A binder for this site on FliN, a flagellar motor switch protein from Alphaproteobacteria, faced a mixed chemical problem. Hydrophobic side chains lay scattered over helix, strand and loop, interspersed with charged residues and backbone groups. Burying nonpolar surface is favorable, but any polar group stripped of water along the way needs a new hydrogen-bond partner.

The FliN sequence was: MPQSPFTQVPIEITISVGKARPMVRDLLRMQPDAVMALDSRVDDPVELYVGDKLIARGELTEMQGDQAGQLGVRLTEVIDLQSGL

The starting design, a 93-residue minibinder, was: SRRKKALKELLEHLRKSGKLMFLLFSSNGGEEGEKKAEEAFEIRRDLLENAESYSDEEIIERLKEMRKLALNKNAANFVDGLIKGFKKALAAQ

Computed backbone of the complex, before any changes:
Amino acid sequence: MPQSPFTQVPIEITISVGKARPMVRDLLRMQPDAVMALDSRVDDPVELYVGDKLIARGELTEMQGDQAGQLGVRLTEVIDLQSGL
Amino acid sequence: SRRKKALKELLEHLRKSGKLMFLLFSSNGGEEGEKKAEEAFEIRRDLLENAESYSDEEIIERLKEMRKLALNKNAANFVDGLIKGFKKALAAQ
């Protein structure tokens, strides 16, 4: 498919594995080797964001072939971005 | 003509990208971001409805006004892509 000049625009996506909500006193006391609990489980999907807007969910995976050893995200749910308002 | 093709491409992209555009303009902005996204959408609607009656310079000026509404890098990049894309299509090979 030929690339449109209008769509050759890089967009930054943030990947979230979950959130932690420590108290201020816990932040002031942080030490190396401490473990901070997240609000997600090991088997929960990661979330993909543009800014604060969720656009997809997925699973962390390892890339294959020439990119073996690199992290990737296999998308499992994606919002529809090709509709006008 | 090259102008007709360039304008058609811009307008088709604007039609297809509305949800993405609103998402980009409103992200990380709270109420201010939503207001800017609405203002950017007014410019989008004006172009979709009236751009055939505008000169190329008037279209670019409206895209520059839309650019001023971008509160974040992703929205800014999106509009920069509109401006560069239209200018490139006008100069087309």

All structures and binding outcomes here were predicted by computer, and none was measured.

In the starting model, the binder's first helix laid E9, L10 and H13 against FliN's F6, L23 against FliN's V50, K53 and I55, and L24 against FliN's I11. Binder residues K19 and F41 met the target's C-terminal tail, while N28 and N74 hydrogen-bonded to its backbone. Each candidate was built on the best design so far, the incumbent, and its substitutions were carried forward only if it outranked that design.

The first candidate was L23I+A89L. L23 rested on FliN's strand residues V50, K53 and I55, whereas A89, in the fourth helix, had no lasting contact. The pair was predicted to bind better and became the incumbent. I23 kept the target's V50 and K53, L89 reached its P5 and F6, and binder R44 gained a hydrogen bond to the backbone of FliN's G84. The added nonpolar coverage from leucine was a plausible cause, though neither substitution was tested alone.

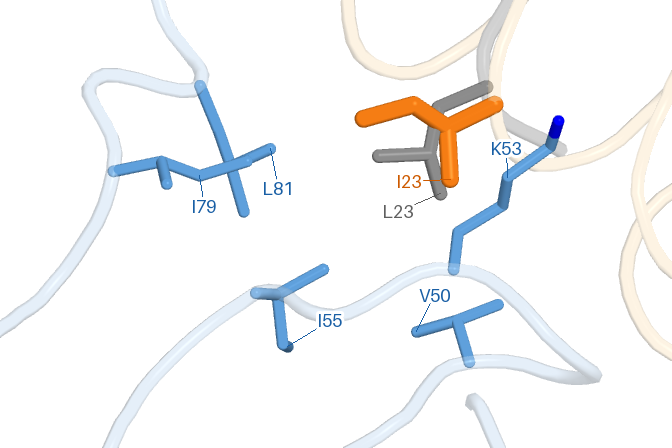
L23I beside FliN's V50, K53 and I55, with the old side chain gray, the new one orange and target residues blue. Only one of the repeated predictions is pictured each time, with dashes for its possible hydrogen bonds; the description keeps to bonds found in a majority of the models.

Next came R44Q+N77L+L82V+G85V. R44 and N77 hydrogen-bonded to the FliN backbone at G84 and P10, respectively, while L82 and G85 in the fourth helix grazed its F6. The predicted effect was negative. No reliable bound structure emerged, so lost hydrogen bonds could not be distinguished from the cost of putting two β-branched valines in a helix.

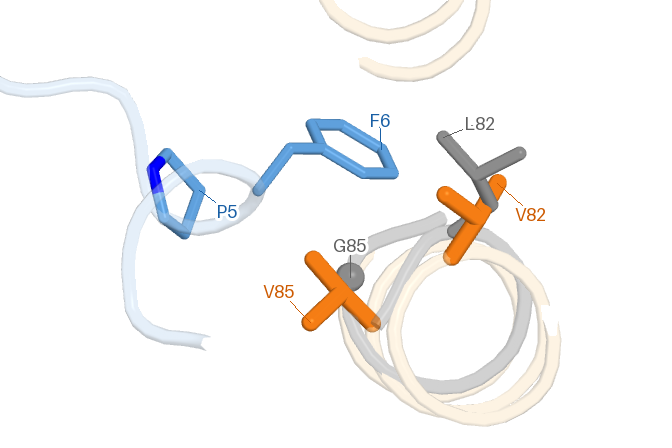
G85V and L82V near FliN's P5 and F6.

I23V+L24A shortened neighbors in the first helix, of which I23 touched FliN's V50 and K53 and L24 touched its I11. This candidate was predicted to bind worse. Its placement was uncertain, but smaller side chains may have left the hydrophobic patch poorly covered.

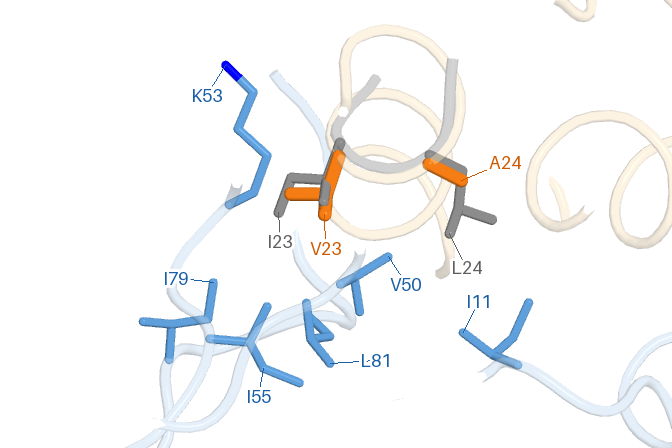
I23V and L24A with FliN's I11, V50, K53 and I55.

In K16S+S27A, the original lysine skimmed the target's tail from L81 to G84, and the loop serine skimmed its V50 to K53. Predicted binding was essentially unchanged, so the incumbent stayed. Both new residues remained peripheral, and although binder K19 and L20 picked up contacts with FliN's L81, these brought no net benefit.

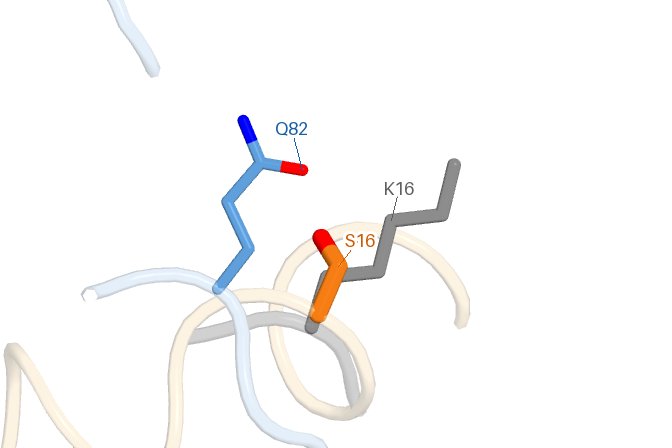
K16S next to FliN's Q82.

L24V+R44L altered the leucine on FliN's I11 and the second-helix arginine bonded to its G84 backbone. The combination was expected neither to help nor to hurt. V24 only brushed the target's I11 and V50, L44 settled on its L85, and binder E34 formed a salt bridge with its K53, while hydrogen bonds shifted elsewhere. Gains and losses may have cancelled.

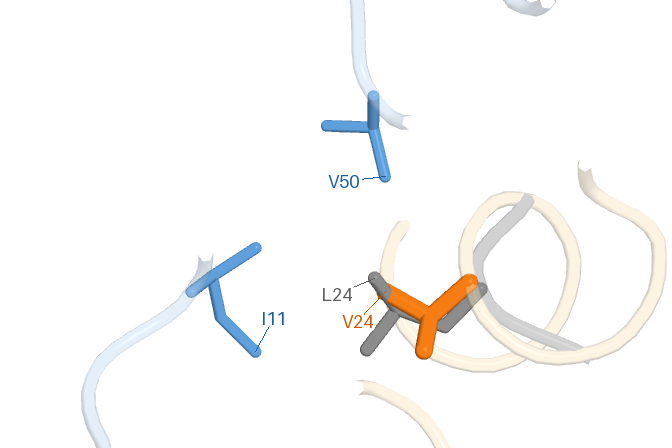
L24V facing FliN's I11 and V50.

H13T+K19L changed two first-helix residues. H13 lay on FliN's F6, and K19 lay on its S83 and L85, sharing a backbone hydrogen bond with that serine. The pair was predicted to destabilize the complex greatly, and no dependable contacts could be read. Threonine may have been a poor stand-in for a ring against phenylalanine, and leucine may have suited the tail's polar groups badly.

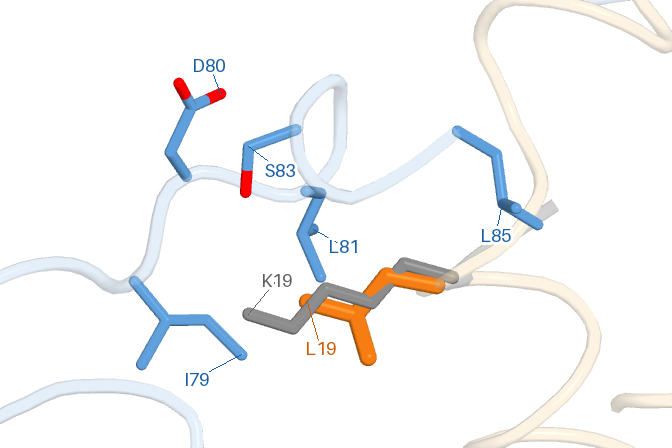
K19L among FliN's D80, L81, S83 and L85.

K16D+K19Y+L24R+N28W replaced both lysines near the target's tail, the leucine on its I11, and the loop asparagine that touched its G51 and hydrogen-bonded with its D52. Binding was predicted to be far worse. The binder could not be placed with confidence. A charge on a hydrophobic patch and a bulky ring at a tight turn were both possible liabilities.

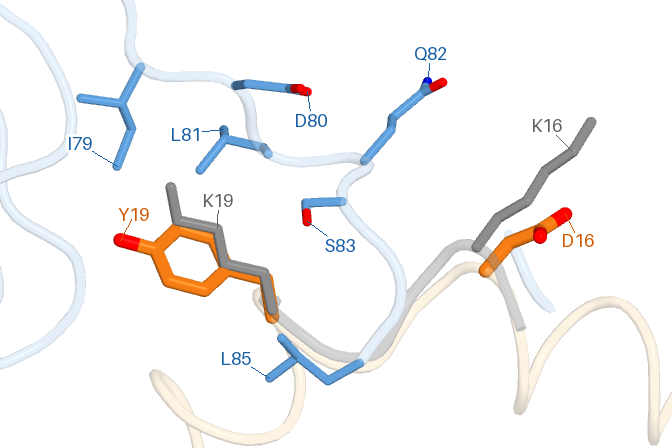
K19Y and K16D along FliN's tail, including D80, L81, Q82 and S83.

L24F+S27N enlarged the residue on FliN's I11 and the serine lightly touching its V50 to K53 turn. The predicted effect was strongly negative. With no trustworthy structure to inspect, crowding at either position was only an inference.

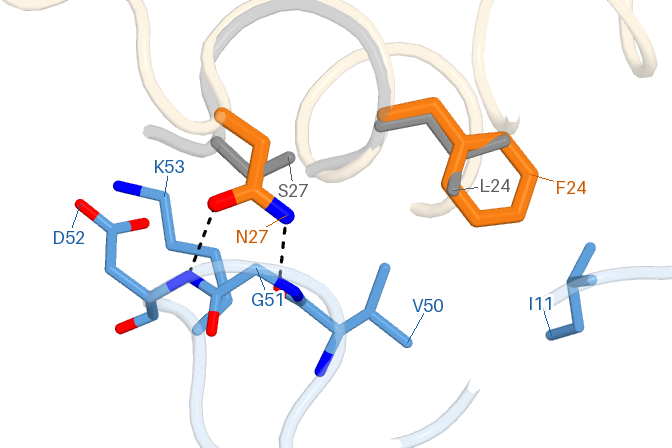
S27N and L24F with FliN's I11 and V50 to K53.

S27F+K88W put aromatic rings at two marginal contacts, S27 by the same turn and K88, in the fourth helix, by FliN's P5. Together they were expected to hurt badly, and the bound arrangement was left unresolved. A light contact need not mean spare room: serine might already have filled the space available.

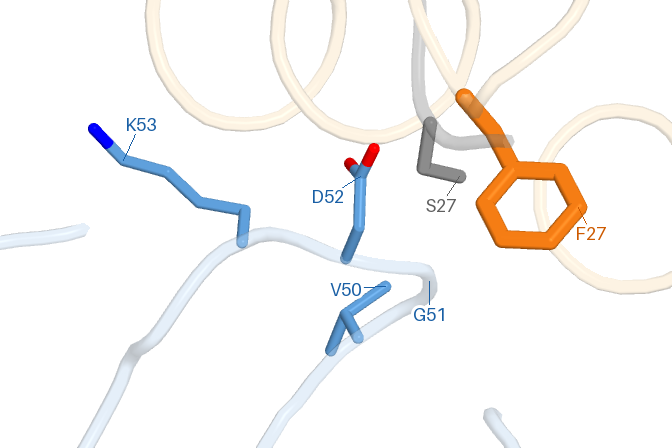
S27F beside FliN's V50, G51, D52 and K53.

H13T+S27Y+N28H+L82I involved two regions, with H13 and, more faintly, L82 touching FliN's F6, and S27 and N28 facing its turn. This set was predicted to impair binding severely. It gave no credible geometry, but it echoed earlier losses involving threonine at binder position 13 or a ring at 27.

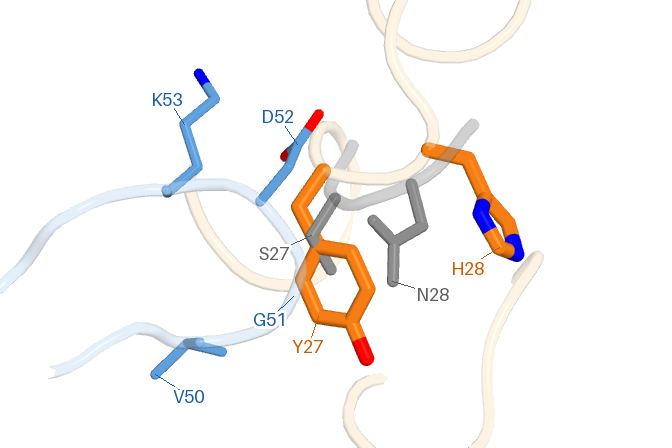
S27Y and N28H at FliN's V50 to K53.

In G18Y+N74H, the first-helix glycine grazed FliN's S83 to L85, and the fourth-helix asparagine lay on its I11 while bonding to its E12 backbone. The candidate was predicted to bind worse. Its contacts could not be established; histidine may have missed the hydrogen bond, or tyrosine may have obstructed the tail.

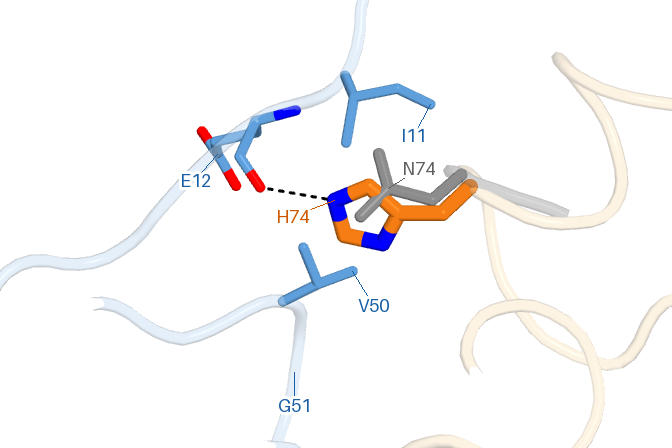
N74H near FliN's I11, E12, V50 and G51.

L24M+N28T exchanged the leucine on the target's I11 and the asparagine bonded to its D52. These substitutions were predicted to destabilize the complex, and no well-defined pose resulted. Threonine is polar too, but it branches close to the backbone and probably could not reproduce asparagine's geometry.

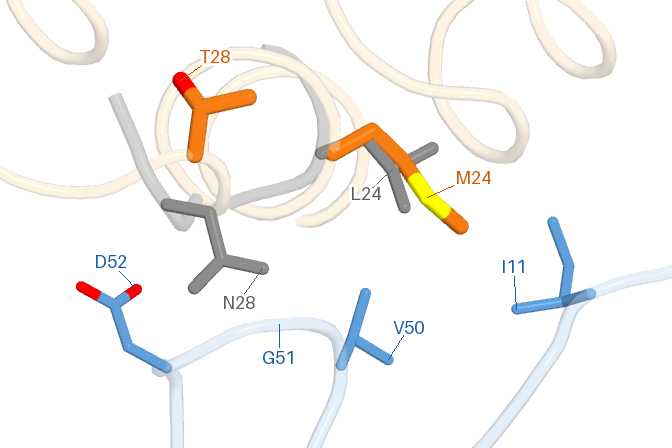
N28T and L24M with FliN's I11, V50, G51 and D52.

L20T+N28T paired the same loop substitution with one at L20, which rested on FliN's L81. The predicted effect was negative, with the binding mode again in doubt. The shared N28T was the natural suspect, although giving up a hydrophobic side chain at position 20 could also have contributed.

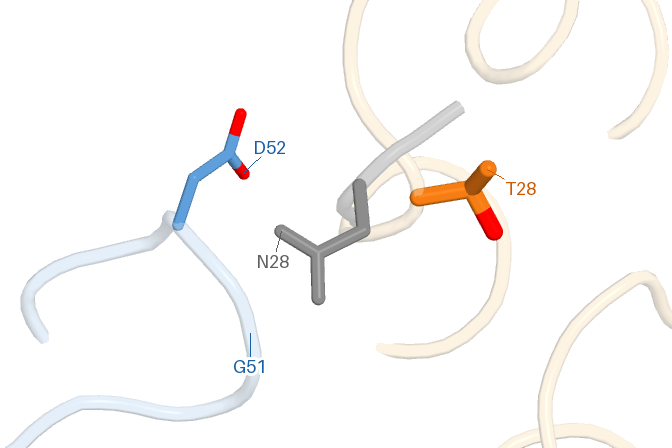
N28T beside FliN's G51 and D52.

K16R+S27F changed the lysine at the edge of the target's tail and the serine at the edge of its turn. A large loss of binding was predicted, and no convincing complex was obtained. Because lysine to arginine preserves charge, and S27F had accompanied a large loss before, bulk at position 27 seemed the likelier cause.

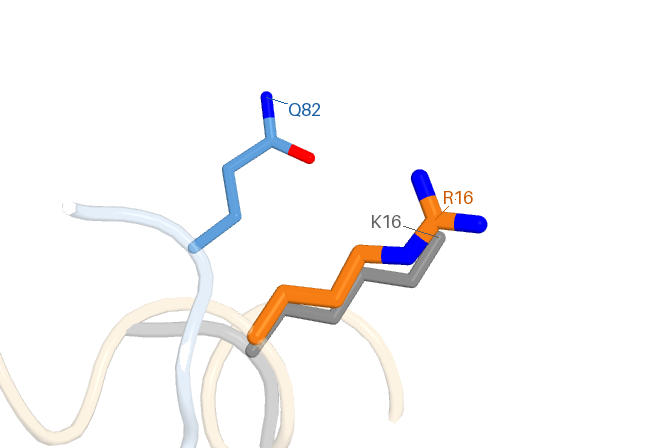
K16R next to FliN's Q82.

K19N+G81N introduced asparagines where the lysine met FliN's S83 and L85 and where a fourth-helix glycine brushed its P5, F6 and V9. The predicted effect was neutral. N19 hydrogen-bonded to the target backbone at D80 and S83, and N81 did so at P5 and F6, while binder N77 lost its bond to FliN's P10. New hydrogen bonds replace bonds to water, which may explain why they brought no clear gain.

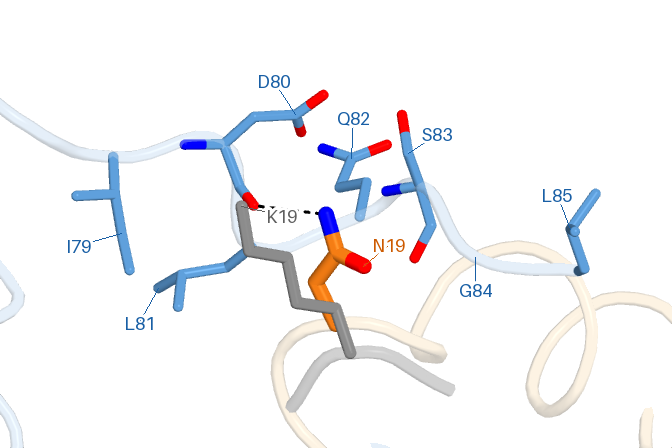
K19N along FliN's I79 to L85.

F41L+N74D altered the second-helix ring on FliN's L85 and the asparagine at its I11 and E12. This candidate was predicted to bind about as well as the incumbent. L41 still touched the target's L85, and D74 kept its I11 but lost the backbone bond, as expected of a carboxylate that cannot donate one. New bonds from binder S27 to the backbone of FliN's V50 and D52 perhaps compensated.

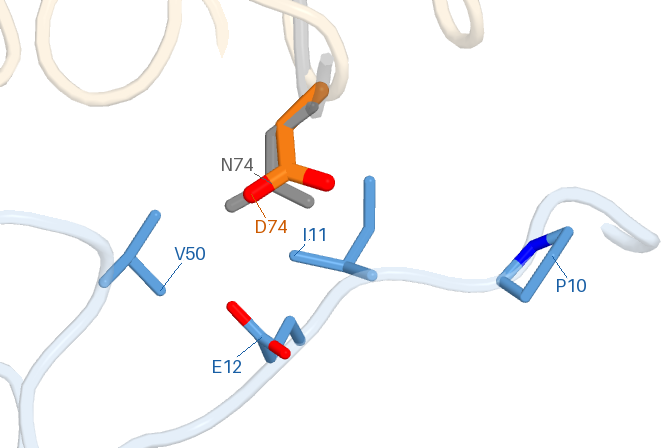
N74D with FliN's P10, I11, E12 and V50.

H13F+N77R+G85N+Q93N followed. H13 lay on FliN's F6, N77 bonded to its P10 backbone, G85 grazed its P5 and F6, and the terminal Q93 had no persistent contact. The set was predicted to improve binding, and all four substitutions were kept. F13 spanned the target's M1, F6 and T7, and binder residues L82, N85 and F86 closed around that same phenylalanine. R77 made only glancing contacts, and N93 none that lasted. Fuller burial of FliN's F6 was the likely benefit, though it could not be assigned to one substitution.

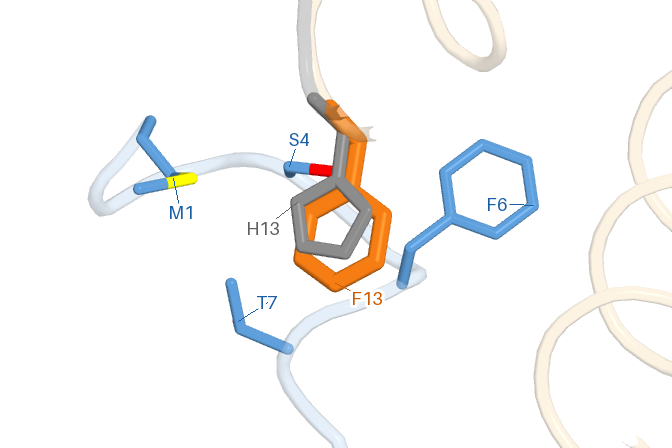
H13F among FliN's M1, S4, F6 and T7.

S27A+R44A trimmed the serine by the target's turn and the arginine bonded to its G84 backbone. The pair was predicted to stabilize the complex and joined the incumbent. A27 still only skimmed the turn, A44 brushed FliN's L85, and binder R15 gained a main-chain hydrogen bond with that residue as K19 lost packing against the tail. These contacts did not clearly explain the gain, and S27A had earlier been part of a neutral pair.

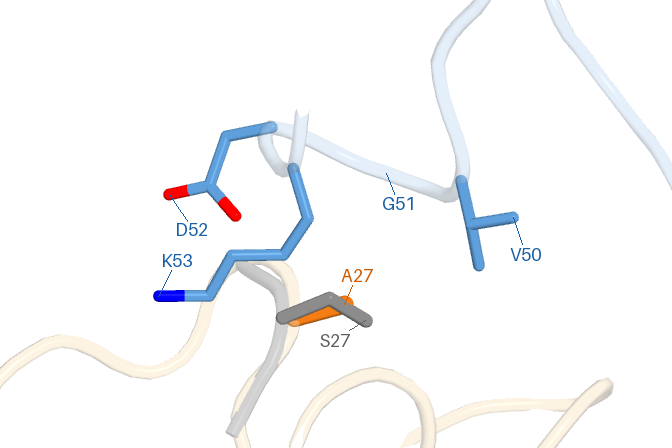
S27A beside FliN's V50, G51, D52 and K53.

R15S+F41M changed two partners of FliN's L85, the first-helix arginine bonded to it through the backbone and the phenylalanine lying against it. The substitutions were expected to help and were retained. M41 preserved the packing and S15 touched the tail only lightly, while binder K16 and S17 gained main-chain hydrogen bonds with FliN's S83. The tail may have found a better seat, through either change or both.

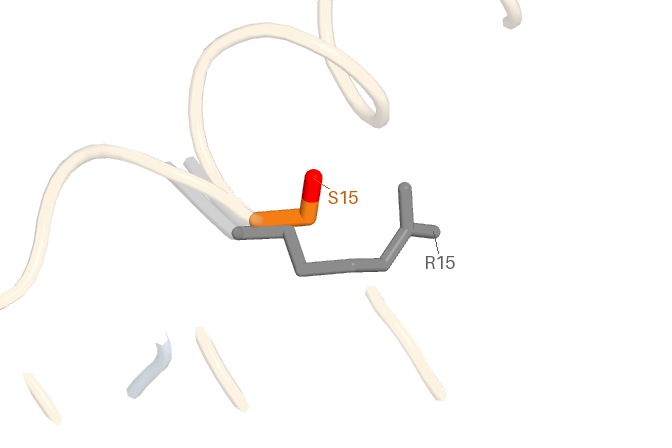
R15S, with no target residue close enough to be drawn.

That candidate was the best overall and was predicted to bind far better than the starting design. It carried H13F+R15S+L23I+S27A+F41M+R44A+N77R+G85N+A89L+Q93N, and its interface was modelled with confidence.

Its sequence was: SRRKKALKELLEFLSKSGKLMFILFSANGGEEGEKKAEEAMEIARDLLENAESYSDEEIIERLKEMRKLALNKNAARFVDGLIKNFKKLLAAN

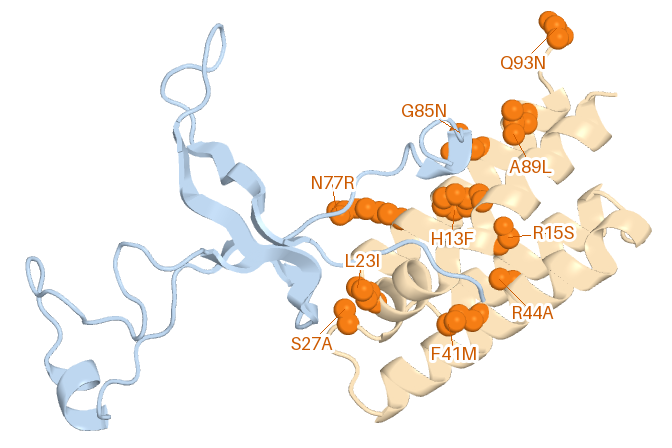
The final complex, with FliN pale blue, the binder pale orange and side chains that differ from the start as orange spheres.

Taken together, the predictions favored a largely hydrophobic pocket around FliN's P5 and F6. In the binder this meant an aromatic ring at 13, leucines at 10, 82 and 89, and F86, with N85 adding a hydrogen bond to the target backbone. Across FliN's I11 and strand residues, they favored medium aliphatic side chains at binder positions 23 and 24, a small residue at 27, asparagine at 28 to pair with the target's D52, and an asparagine-sized residue at 74. FliN's tail was best held by the backbone of binder residues 16 to 20, with a polar side chain at 19, and with M41, A44, R45 and L48 surrounding the target's terminal leucine.

The predictions argued against enlarging binder position 27, replacing N28, placing threonine at 13 or a β-branched residue at 82, putting leucine or tyrosine at 19, and straying from leucine or valine at 24. Each of these cautions was inferred from substitutions made in combination.